Designing a minibinder against prokaryotic phospholipase A2

The target was a bacterial phospholipase A2: MKMLTLIGATLISMGAVASDKGLADFTTDGCSMFPDGTPEQPTLWQNCCVLHDIAYWQGGSFQQRLQADKALAACVTALGKLDLAKVMFAGVRVGGSPYLPTSYRWGYGWAFPRGYKVVSDIERTQINAKLKHVSHIKILDVTEAVQ

The starting binder was: MDDDFDDLFDEPDYESDSPEDEIQAYFMVLAIFEKALPNLSEDQLKAAYNFFDNLYKQIAEAAGGSGDESSKKFMELIEKMMKLIQEQLKKLKQ

In silico complex, binder last:
Amino acid sequence: MKMLTLIGATLISMGAVASDKGLADFTTDGCSMFPDGTPEQPTLWQNCCVLHDIAYWQGGSFQQRLQADKALAACVTALGKLDLAKVMFAGVRVGGSPYLPTSYRWGYGWAFPRGYKVVSDIERTQINAKLKHVSHIKILDVTEAVQ
Amino acid sequence: MDDDFDDLFDEPDYESDSPEDEIQAYFMVLAIFEKALPNLSEDQLKAAYNFFDNLYKQIAEAAGGSGDESSKKFMELIEKMMKLIQEQLKKLKQ
């Protein structure tokens, strides 16, 4: 009488994704340590920061980072907060370098170091898959509507 | 003042791919930053200070004493920005 070998072990290997080689889940805390608005309107420019965080999480080229930082400044300026927009812009220009291993870095969804690596088609697929779990469709409009 | 801000949007640096080239661009950002501080509230100035203080600490911890020249220059720039914020906060106290 021979011993039976387990048959079901083969299904487990399909669920093992190498998460440390891929994109981390998107996280945001709005404007980080900055207020998201005024006392009267406490989330007035929160969406400006969330859209900026989505771009920073993904990373990309130097030009794409510059466009993301300009979009943040334009978003805050459109709400009548030009001097705040200048300070926030300066903050993200200085604090967002992908060459510094900070939590604010361009491309923070990927493992450090990455630099200004262009997002590949395969990486775009990972980005889109994770963004489906975010309840806000505005994410897709940032990349297309600016162009 | 607004002309300086528009200059930041005029010429993207497509060929900047090193930390040293980025540091040079940030000195113009510093001028715009300094001009904007007098129009911020005390709470906004304190928030800005805390942001740069946290950024400085993250870079210092990551450097771990390695002494990378570009990291040192980023930290010097951040210290200058924090000093400008503190000077503005003093003016609010008369």

All structures and binding effects described here were predicted by computer rather than measured.

Round 1. D13F+S16F was predicted to be very harmful. In the binder's opening loop, F13 reached target V94, and F16 added target R93 to the serine's contact with F62. However, binder L8, E22 and A48 lost packing, suggesting that the new rings disturbed the fit elsewhere. The starting design remained the reference.

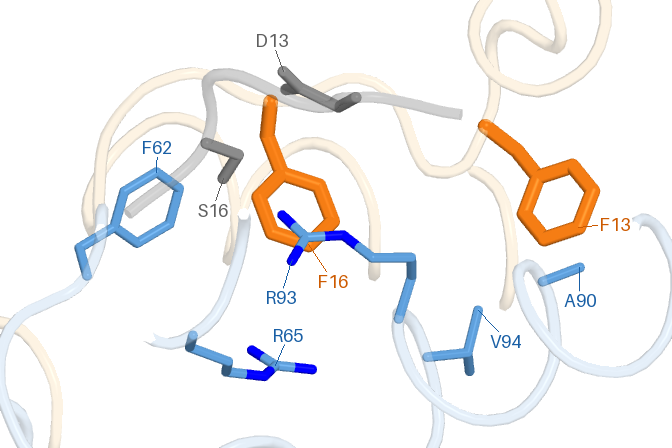
D13F+S16F near target F62, R93 and V94, with the old binder overlaid on the new pose, old side chains gray, new ones orange and target residues blue. These views use one predicted model apiece and draw its polar contacts as dashes; some don't hold up in repeat predictions, and the text doesn't count them.

Round 2. A47V+F52A, in helix 2, came out far behind in the prediction and was dropped. V47 touched target F34 and P35 as alanine had, but A52 no longer reached target G91. Glycine leaves backbone exposed for a ring to cover, so removing F52 may have opened a gap, although crowding by valine could also have contributed.

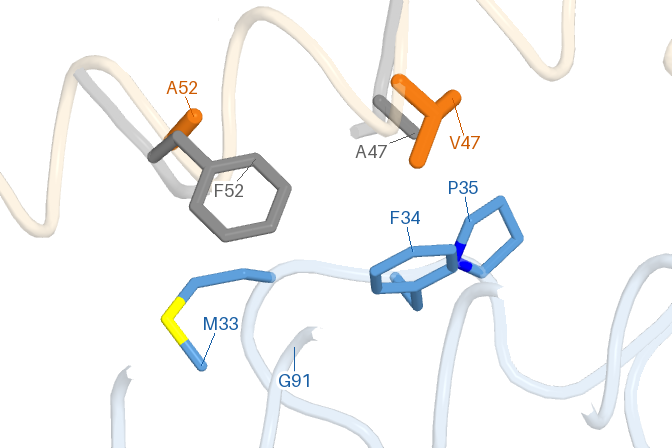
A47V+F52A with target F34, P35 and G91.

Round 3. Q44E+F51Y, also in helix 2, was expected to enhance affinity and became the reference. Where glutamine had made only glancing contacts, E44 formed a salt bridge with target K81 and packed against L84. Y51 traded packing on target F34 and Y104 for M33, kept G91 and hydrogen-bonded to its backbone. Either new polar interaction could have helped.

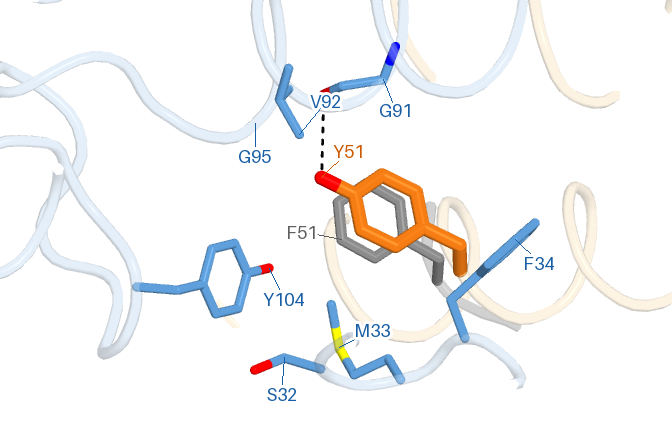
F51Y with target M33, F34, G91 and Y104.

Round 4. E11W+F74Y was predicted to be neutral, so the reference stood. In the loop, the previously unengaged position 11 now met target L66 and F89. In helix 3, Y74 kept the packing against target S97 and L100 and added a hydrogen bond to S97. The contacts did not explain the lack of gain.

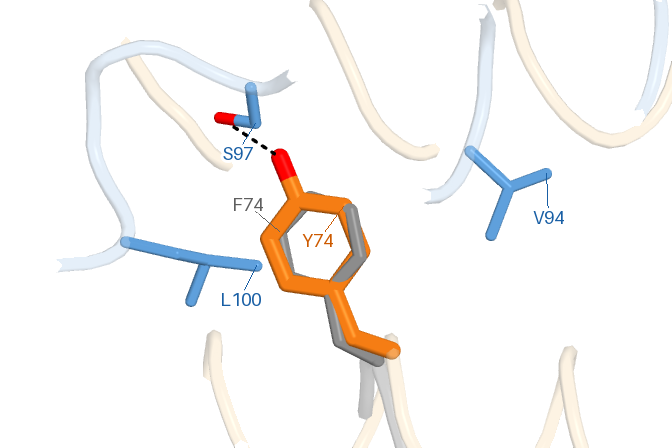
F74Y with target V94, S97 and L100.

Round 5. E22Y+A36H, in helix 1, left predicted affinity about unchanged and was not kept. Y22 gave up the glutamate's salt bridge with target R65 and hydrogen bond to Y116, merely grazing S97. H36 retained alanine's packing against target D83 and K86 and hydrogen-bonded to D83, perhaps offsetting the loss.

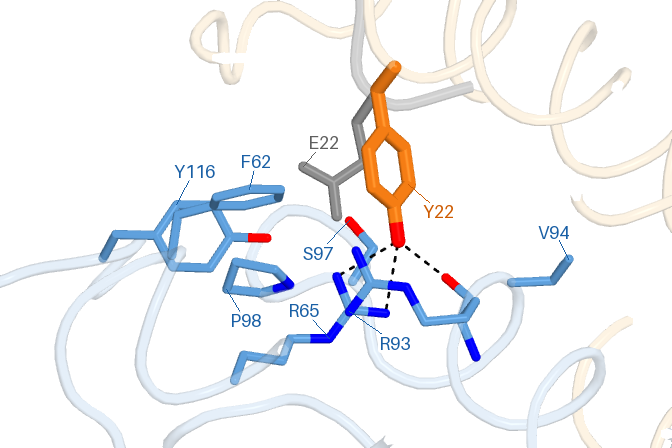
E22Y with target R65, S97 and Y116.

Round 6. D2E+F5Q was predicted to be harmless, without displacing the reference. E2 lost the aspartate's salt bridge to target K86, while Q5 touched target A74 instead of A73 and L82. These contacts at the binder's tip apparently contributed little.

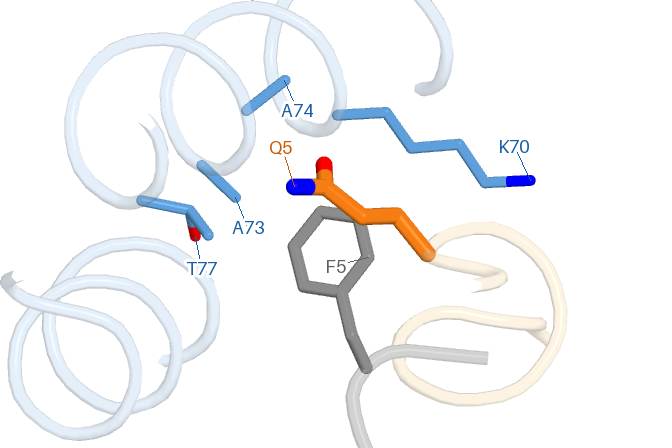
F5Q near target A73 and A74, with the old binder overlaid on the new pose.

Round 7. A36L+N54M was far inferior by the predicted score and was discarded. In helix 1, L36 exchanged target D83 for V87 while keeping K86; in helix 2, M54 touched target M33 as asparagine had. Since histidine had been tolerated at 36, leucine's branched, nonpolar shape may have suited those charged neighbors poorly, though M54 could not be excluded as the cause.

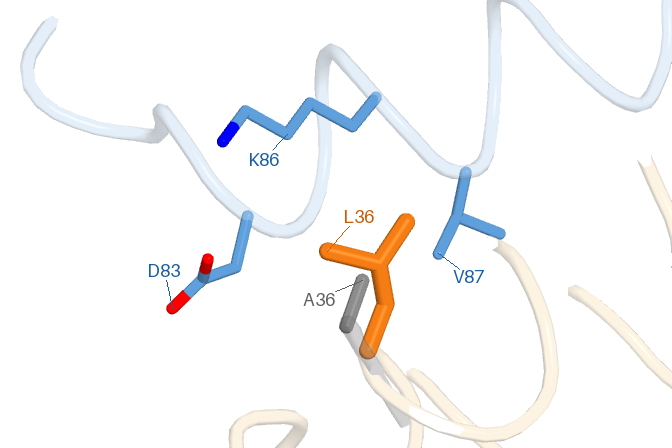
A36L with target D83, K86 and V87.

Round 8. D4E+S16I came out level in the prediction, leaving the reference in place. The longer E4 made a salt bridge with target K86 where aspartate had no stable contact. I16 packed against target F62, whereas serine had only brushed Y99 and Y116. Such loop contacts may have cost as much in flexibility as they returned.

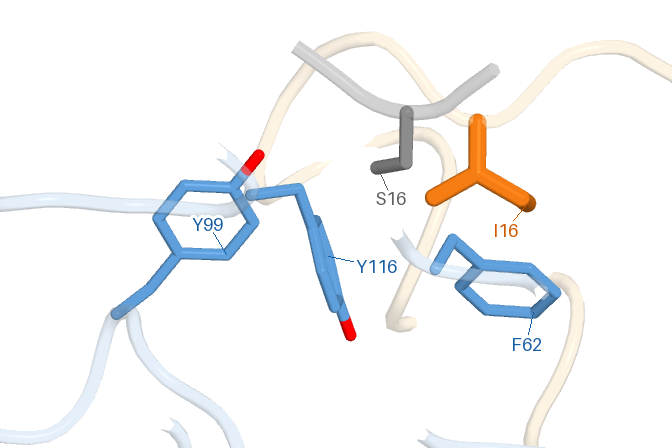
S16I with target F62, Y99 and Y116.

Round 9. For Y51M+Q58L, in helix 2, the prediction was neutral, and neither replacement was retained. M51 lost the hydrogen bond to target G91 but lay against M33 and F34. L58 added target M33 to glutamine's contact with Y104. Hydrophobic packing could apparently stand in for the tyrosine's bond.

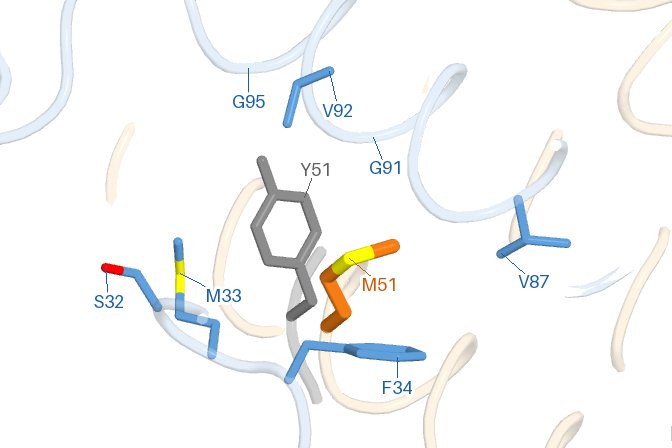
Y51M with target M33, F34 and G91.

Round 10. Y26F+I78T was expected neither to enhance nor to reduce affinity, and the reference stayed. Lacking a hydroxyl, F26 in helix 1 lost hydrogen bonds to target R65 and the R93 backbone, along with its packing. The smaller T78 in helix 3 largely withdrew from target V94. Why these losses cost so little was unclear.

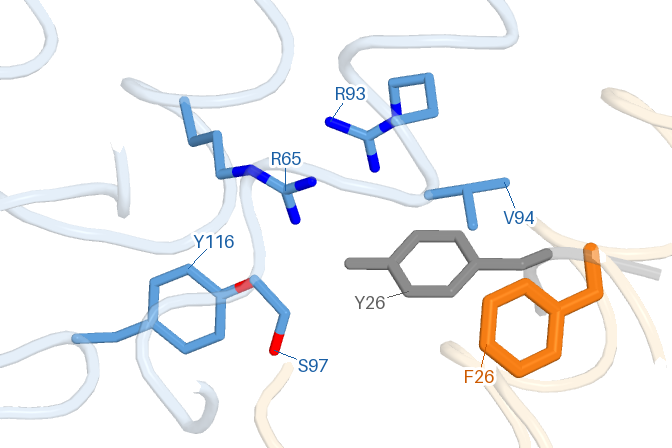
Y26F with target R65, R93 and V94.

Round 11. D17E+A47G proved harmless in the prediction but was not adopted. Loop residue 17 went from grazing target Y99 to bonding with it through the binder's backbone. G47 loosened alanine's contact with target F34 and P35, so close packing there seemed dispensable.

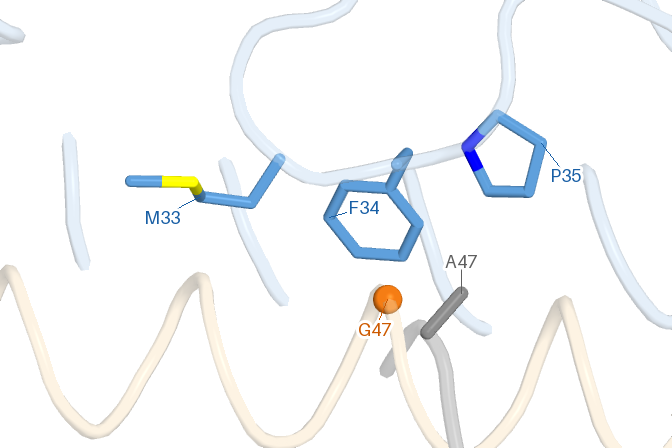
A47G with target M33, F34 and P35.

Round 12. F9R+F74W was predicted to be beneficial and became the new reference. In the loop, R9 gave up phenylalanine's contact with target K70. In helix 3, W74 preserved packing against target S97 and L100 and hydrogen-bonded to the V94 backbone. The indole NH offers a donor that phenylalanine lacks, reaching a different partner than tyrosine had. This plausibly helped, but neither replacement was tested alone.

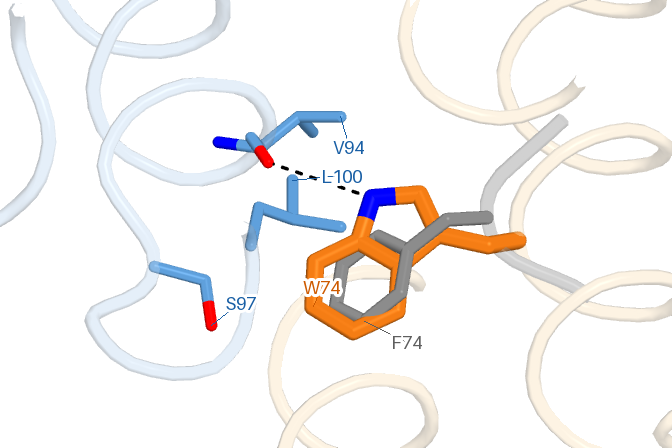
F74W with target V94, S97 and L100.

Round 13. S16P+Y26Q made little predicted difference and was set aside. Unlike the loosely placed serine, P16 packed against target F62 and Y116 and made a backbone hydrogen bond to Y99. Q26 lost the bond to target R65 but preserved tyrosine's contacts with R93 and V94, suggesting that no ring was required.

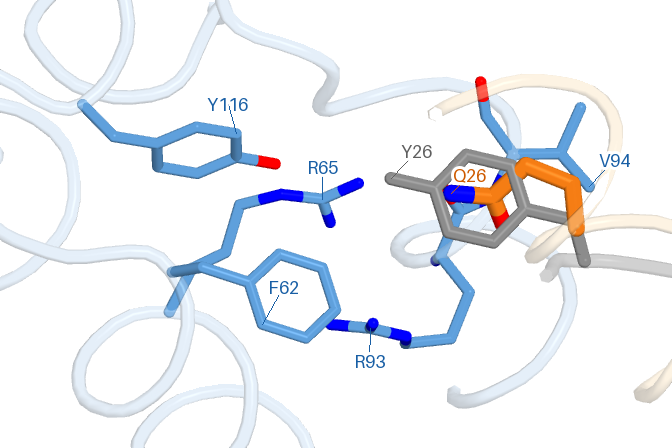
Y26Q with target R65, R93 and V94.

Round 14. D13N+L40D was predicted to be strongly deleterious and was rejected. The variant could not be placed reliably on the target, so its contacts were unknown. Binder D13 had only skimmed target Q63, whereas L40, between helices 1 and 2, had rested against target D83 and V87. A carboxylate there would probably repel D83 and forfeit hydrophobic packing, making L40D the likelier cause.

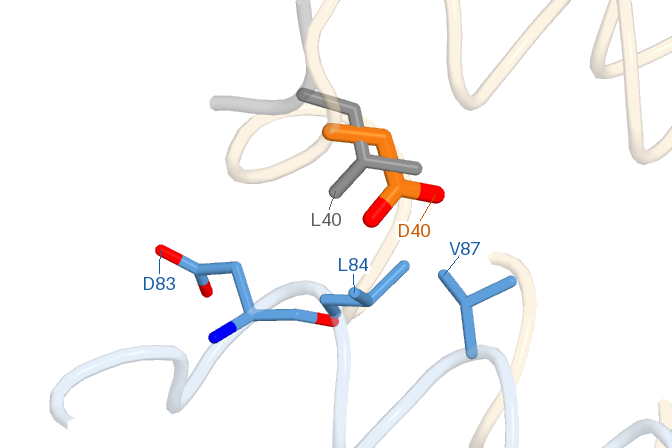
L40D near target D83, L84 and V87, with the variant overlaid on the earlier design's pose.

Round 15. F5Y+D13H finished even with the reference in the prediction and was not kept. Y5 held on to target A73 and F89 but lost K86, while H13 turned a faint contact with target Q63 into packing and a hydrogen bond. These small loop changes may have canceled out.

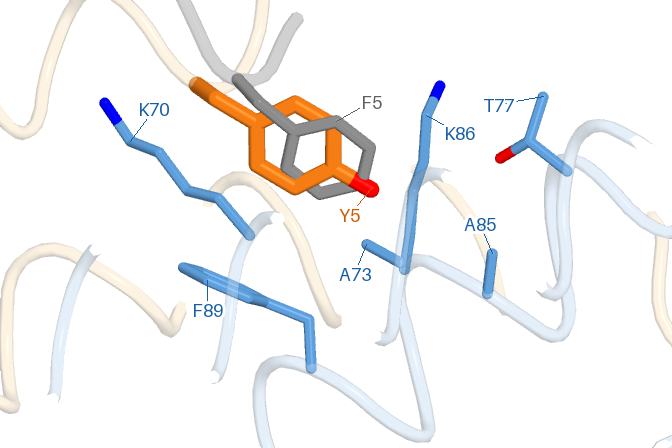
F5Y with target A73, K86 and F89.

The best design was the reference from round 12, carrying F9R+Q44E+F51Y+F74W. It was superior to the start by the predicted score, and its interface was modelled with confidence: MDDDFDDLRDEPDYESDSPEDEIQAYFMVLAIFEKALPNLSEDELKAAYNYFDNLYKQIAEAAGGSGDESSKKWMELIEKMMKLIQEQLKKLKQ

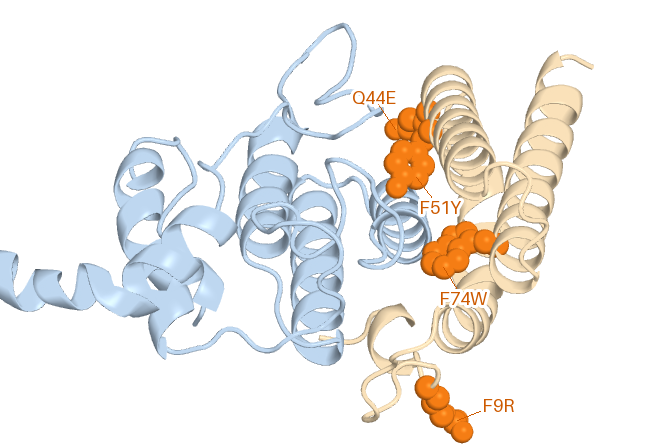
The final complex, with the target pale blue, the binder pale orange and side chains differing from the start as orange spheres.

Overall, the predictions favored hydrophobic cover of the target surface from V87 to L100, supplied by binder F33, L40, F52, L55, I59, L77 and M81. They also favored tryptophan at binder position 74, bonding to the target's V94 backbone, glutamate at 44 opposite target K81, and tyrosine or methionine at 51 beside target M33. Because replacements came in pairs, these individual preferences remained inferences.

Binder positions 22 and 26 and much of the opening loop were tolerant, and extra loop contacts alone did not signal a gain. The predictions argued against an acid at binder position 40 near target D83, and against the pairs that put phenylalanines at 13 and 16, valine at 47 with alanine at 52, or leucine at 36 with methionine at 54.